An arginine on a strand of the OTU domain of Otu1, a ubiquitin thioesterase from Drosophila melanogaster, was the most distinctive residue of the binding site. It offered the starting nanobody both a salt bridge and a backbone hydrogen bond, beside an otherwise largely hydrophobic surface. All structures and binding effects described here were computed, not measured.

Target sequence: LLKKVVPADNSCLFTSIRFVLNGKVDNEGSEMMRHIIAQEVAADPQSYNDAVLGKSNAEYCAWIQKADSWGGAIEVSILSNYYGIEIDVVDIQNAIINRFGEDKNFGLRVFLLFDGIHYDPLYME

Starting nanobody: QLQLVESGGGLVQAGGSMRLSCAASGFGEILLFGWHRQAPGKQRELVAKIFEDSGTFDDSVKGRFTISRDNTKNTVYLQMNSLKVEDTAVYYCAAIAMDRYSVELYWGQGTQVTVSS

Modelled complex:
Amino acid sequence: LLKKVVPADNSCLFTSIRFVLNGKVDNEGSEMMRHIIAQEVAADPQSYNDAVLGKSNAEYCAWIQKADSWGGAIEVSILSNYYGIEIDVVDIQNAIINRFGEDKNFGLRVFLLFDGIHYDPLYME
Amino acid sequence: QLQLVESGGGLVQAGGSMRLSCAASGFGEILLFGWHRQAPGKQRELVAKIFEDSGTFDDSVKGRFTISRDNTKNTVYLQMNSLKVEDTAVYYCAAIAMDRYSVELYWGQGTQVTVSS
Repeated sequence: LLKKVVPADNSCLFTSIRFVLNGKVDNEGSEMMRHIIAQEVAADPQSYNDAVLGKSNAEYCAWIQKADSWGGAIEVSILSNYYGIEIDVVDIQNAIINRFGEDKNFGLRVFLLFDGIHYDPLYME
Repeated sequence: QLQLVESGGGLVQAGGSMRLSCAASGFGEILLFGWHRQAPGKQRELVAKIFEDSGTFDDSVKGRFTISRDNTKNTVYLQMNSLKVEDTAVYYCAAIAMDRYSVELYWGQGTQVTVSS
């Protein structure tokens, strides 16, 4: 199990997910993933309401599309469902594993490392 | 079979030192080792962890405890110095490792550390 270091910027979550899907670091793909998230959030305001998001649905959609916004658990959950993959996040800050999409029985499982600030993908050699 | 076995616990006077060991058997590469403790009537808490030879510590033990690993023996060590009565707890070894197709968190059985005044 190996770590691929991705750029330490506000898009590191998206870059990491793109790497586990496509096998390469691609800084251009983060904007696309932010748009996907905004579309999924906008399409389901009942699930993505103020209580869940901490702001209005419309405000969240605008916020996540800004390059300086940080992706987190909501974004991992949405992208897990969107791509049909289980995403397991190894949180080394807290020494725990957070699993997204585990109960969906997707045919593919991918792994991310989270250090409390930064995401990098983990992959098998 | 996959197994984490702690050793080195026991009774020690306040101000003393103790070294805990945790041997991992049946594992391939271990991504992260951790030491947790559970004092009577309290929740289990993370005390120290080591990832890529970098150790970090709970504030209550910082400067008094150190953590190291020996990858040739798949063993992690917790050196506890300047022990206080409040360090009394059952200490558990934990490991995050790949198990064929999944990443999993494994626990040892625990070892008692008792610090007397």

That arginine, target R99, engaged binder V103 and E104 in CDR3, while nonpolar binder side chains covered target V90, I92, A95, I97 and F111. Each variant was made from and compared with the reference, the best design up to that point. All substitutions were in the binder.

## Variant 1: E104A

E104A left predicted affinity essentially unchanged and was not kept. Alanine lost the salt bridge to target R99 and only grazed that residue and I97. Contacts appeared elsewhere, including a hydrogen bond from binder K49 to the backbone of target Q93, and may have offset the loss.

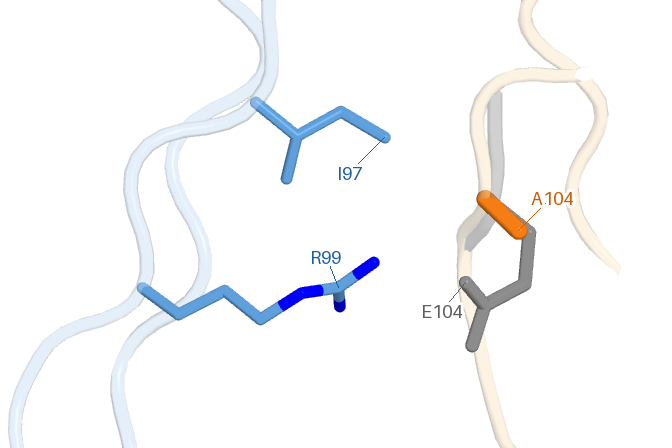
E104A beside target I97 and R99, with the old side chain in gray, the new one in orange and target residues in blue. Each close-up shows one of several predicted models, with close polar atoms joined by dashes; the text counts only contacts that most of the models share.

## Variant 2: F33Y+Y101G

F33Y+Y101G was predicted to bind about as well as the reference, which stayed in place. Neither aromatic residue at binder position 33 made lasting contact with the target. Position 101 bonded to target R109 through its backbone, an interaction that glycine preserved without a side chain.

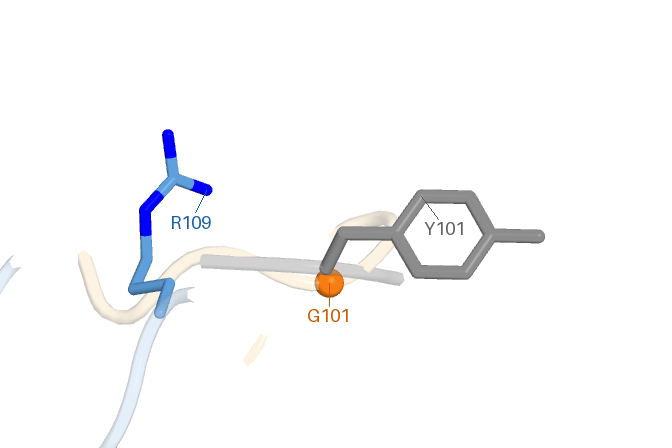
Y101G and target R109.

## Variant 3: Y101G+L105R

Y101G+L105R made no appreciable difference to predicted binding and was set aside. The bond to target R109 persisted, and binder R105 formed a hydrogen bond to the backbone of target A95, which leucine had only brushed. Neither this bond nor new contacts from binder L31, L32 and K49 brought a net gain.

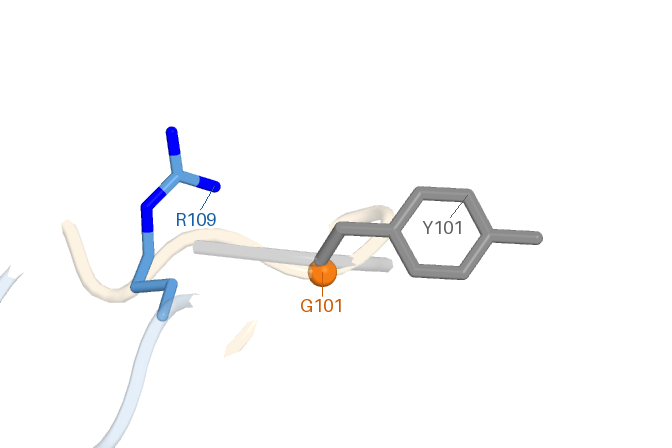
The Y101G substitution near target R109.

## Variant 4: E52W+I96V

E52W+I96V was a far poorer predicted binder and was discarded. It could not be placed reliably on the target, so its contacts were unknown. Tryptophan could not have kept the salt bridge from binder E52 to target K3, and valine offered less bulk against target V90, A95 and I97. Either change could have been responsible.

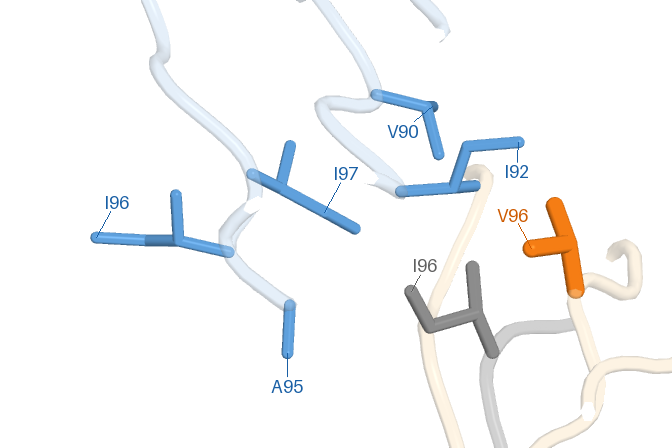
Binder I96V with target V90, I92, A95, I96 and I97.

## Variant 5: Y101G+V103I

Y101G+V103I was expected to enhance affinity slightly and became the reference. Both positions kept their backbone hydrogen bonds, to target R109 and R99 respectively. Isoleucine still lay against target V90 and F111, though no longer against I97. Its extra carbon may have fitted this hydrophobic surface better, but the contacts showed no clear gain and neither substitution was tested alone.

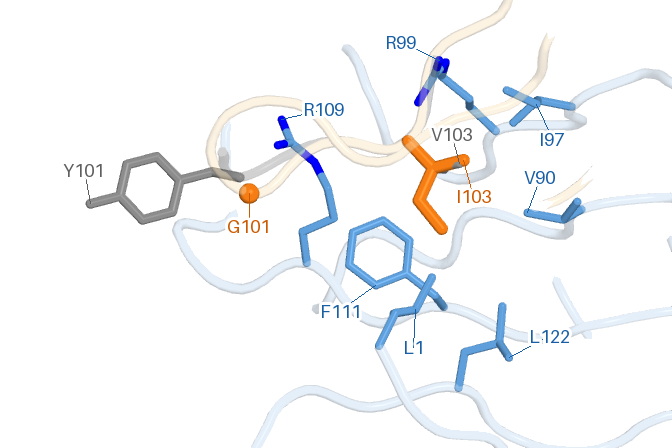
V103I and Y101G among target residues including V90, I97, R99, R109 and F111.

## Variant 6: S102R

With S102R, predicted affinity stayed about level, and the reference was retained. Where serine had made only glancing contact, arginine formed salt bridges with target E86 and E102 and rested against R109. It also brought positive charge near target R99 and R109, so attraction and repulsion may have cancelled.

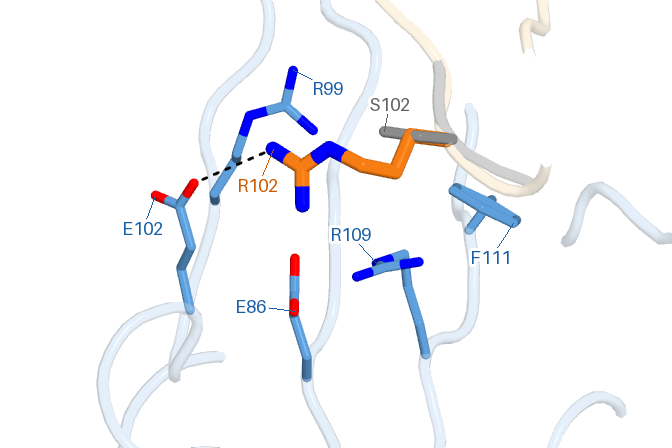
Binder S102R with target E86, R99, E102, R109 and F111.

## Variant 7: L105K

L105K was predicted to strengthen binding and was carried forward. Leucine had scarcely reached target A95 and I97, whereas lysine donated a hydrogen bond to the A95 backbone, although binder I96 lost contact with target V90. A flexible donor plausibly suited this exposed backbone. However, arginine had made the same bond in variant 3 without benefit, so side-chain shape or the surrounding sequence probably mattered too.

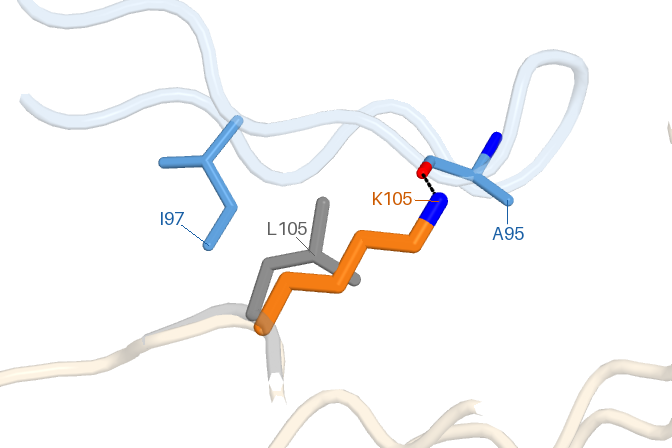
L105K beside target A95 and I97.

## Variant 8: L31W+E104V+K105W

L31W+E104V+K105W was expected to reduce affinity sharply and was not adopted. No dependable bound structure emerged. The new side chains could supply neither the salt bridge to target R99 nor the lysine amine that had bonded to target A95, and tryptophan may have been too large where binder L31 had met target L1. These effects could not be separated.

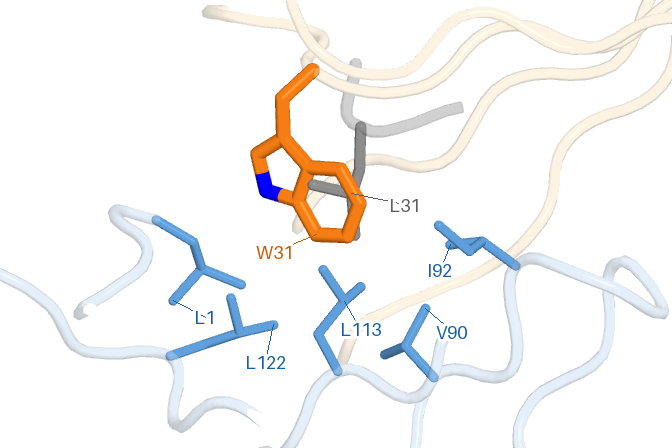
L31W with target L1, V90, I92, L113 and L122.

## Variant 9: L31I+F51Y

L31I+F51Y was a better predicted binder and replaced the reference. Binder I31 still touched target L1, and Y51 lay against target I92 and L113 as phenylalanine had. The pair altered branching and added a hydroxyl while preserving hydrophobic contact, but the unchanged partners did not explain the gain.

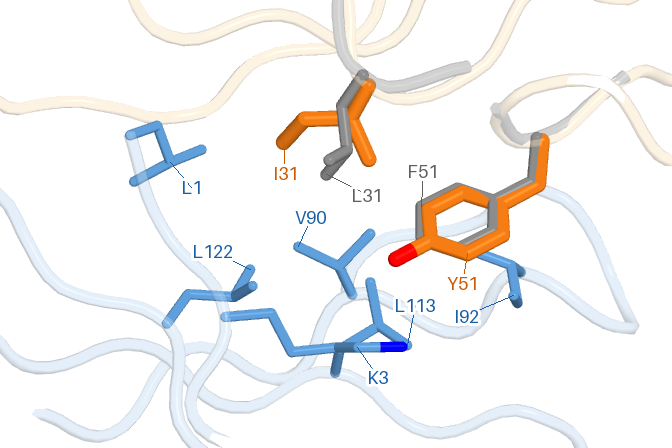
F51Y and L31I among target residues including L1, K3, I92 and L113.

## Variant 10: S102R

On the updated reference, S102R again had little effect on predicted binding and was left out. Arginine found the same mixture of acidic and basic target neighbours as before, while binder M98 lost contact with target L1 and M124.

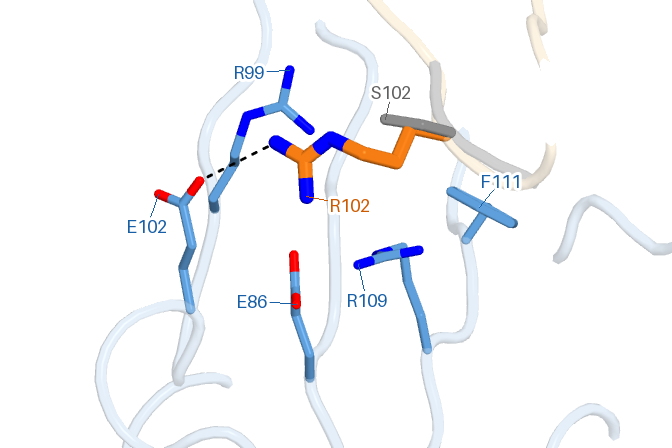
Binder S102R amid target E86, R99, E102, R109 and F111.

## Variant 11: L32D+M98F+I103F

L32D+M98F+I103F was predicted to weaken binding greatly and was dropped. Aspartate gave up the hydrophobic contacts of binder L32 with target I92 and A95, F98 lacked methionine's contact with target L1, and the hydrogen bond from binder K49 moved from the backbone of target Q93 to that of I92. Binder F103 reached further, adding target L1, I97 and L122, without rescuing the variant. A charge facing nonpolar surface was a plausible cause, as was crowding by the new rings.

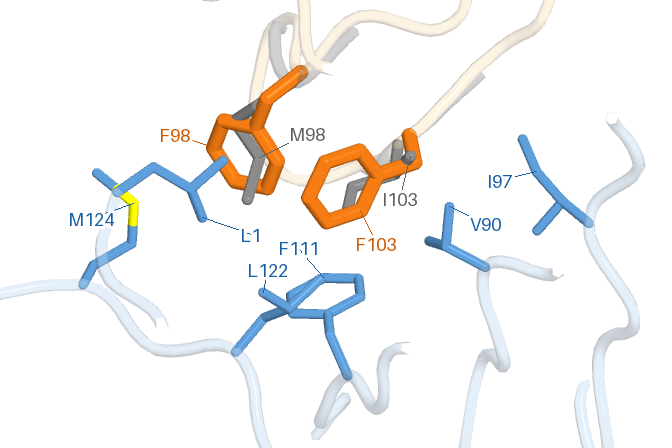
I103F and M98F with target L1, V90, I97, F111, L122 and M124.

## Variant 12: E29T+K105L

E29T+K105L gave a slightly poorer predicted binder, so the reference stood. Threonine settled against target L1, which glutamate had only skimmed, but restoring leucine removed the hydrogen bond to target A95. Binder L32, K49 and M98 also lost contacts. The decline was consistent with the benefit of lysine in variant 7, although E29T may have contributed.

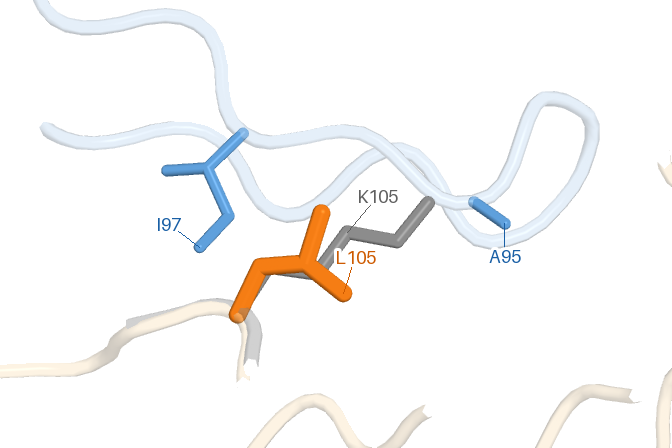
K105L beside target A95 and I97.

## Variant 13: F57Y+S102R+E104D

F57Y+S102R+E104D was expected to enhance affinity, and all three substitutions entered the reference. Binder position 57 had no persistent target contact before or after, and D104 kept the salt bridge to target R99. Binder R102 paired with target E102 and leaned on R109, still close to like charges. Because S102R alone had twice been neutral, the gain presumably involved its companions, perhaps a shorter acid that accommodated the arginine better.

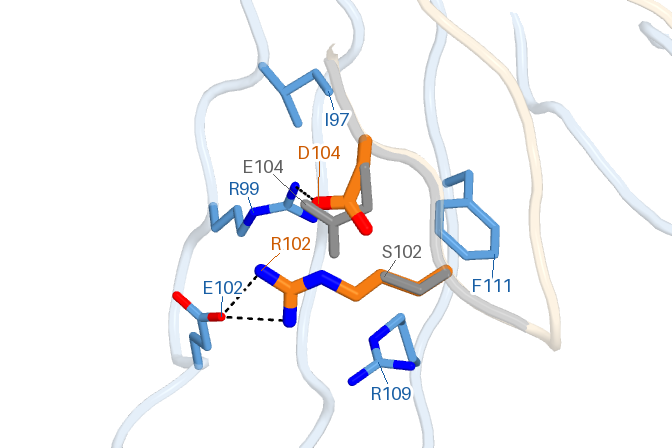
Binder S102R and E104D with target I97, R99, E102, R109 and F111.

## Variant 14: E29Y+I96Q

E29Y+I96Q was predicted to weaken binding and was not retained. Binder Y29 found no stable partner. Glutamine gained a hydrogen bond to the backbone of target A95 but lost isoleucine's contacts with target I96 and I97. This suggested that a polar bond was a poor trade for hydrophobic coverage here, though I96Q was not isolated.

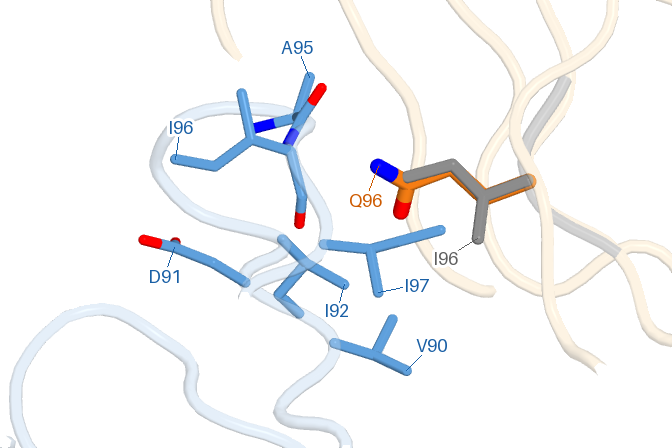
Binder I96Q among target residues including V90, A95, I96 and I97.

## The resulting interface

Variant 13 was the best design overall and a far better predicted binder than the start. It carried L31I+F51Y+F57Y+Y101G+S102R+V103I+E104D+L105K, and its interface was modelled with confidence.

Final nanobody: QLQLVESGGGLVQAGGSMRLSCAASGFGEIILFGWHRQAPGKQRELVAKIYEDSGTYDDSVKGRFTISRDNTKNTVYLQMNSLKVEDTAVYYCAAIAMDRGRIDKYWGQGTQVTVSS

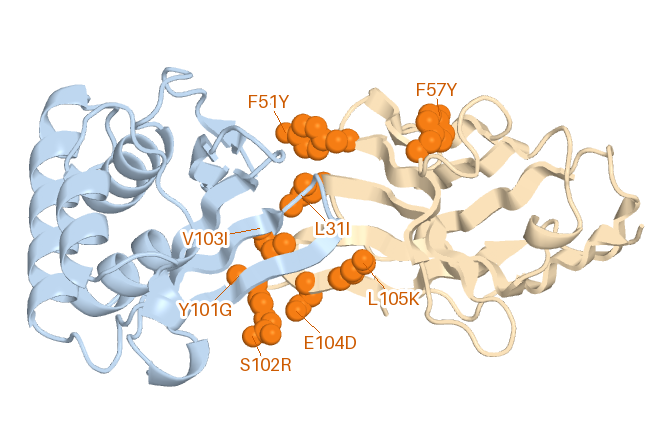
The whole final complex, with the target in pale blue, the binder in pale orange and side chains that differ from the start as orange spheres.

The predictions favored moderately sized aliphatic side chains over the hydrophobic centre of the site. Binder I31 and M98 met target L1, binder L32 and I96 covered the stretch from target I92 to I97, and binder I103 lay on target V90, I97 and F111. An aromatic ring suited position 51, where tyrosine contacted target I92 and L113 and, in the final model, hydrogen-bonded to target K3.

Around that centre, the favored design combined backbone hydrogen bonds from binder positions 101 and 103 with a lysine at 105 directed at the target A95 backbone, the only substitution to improve predicted binding on its own. Position 101 appeared to need no side chain. An acid at 104 complemented target R99 but was dispensable in the starting design, and arginine at 102 accompanied a gain only in combination. The predictions disfavored variants that put charged or polar residues at binder positions 32 or 96, or large rings at 31, 52, 98, 103 or 105, although each of these warnings rested on substitutions made together.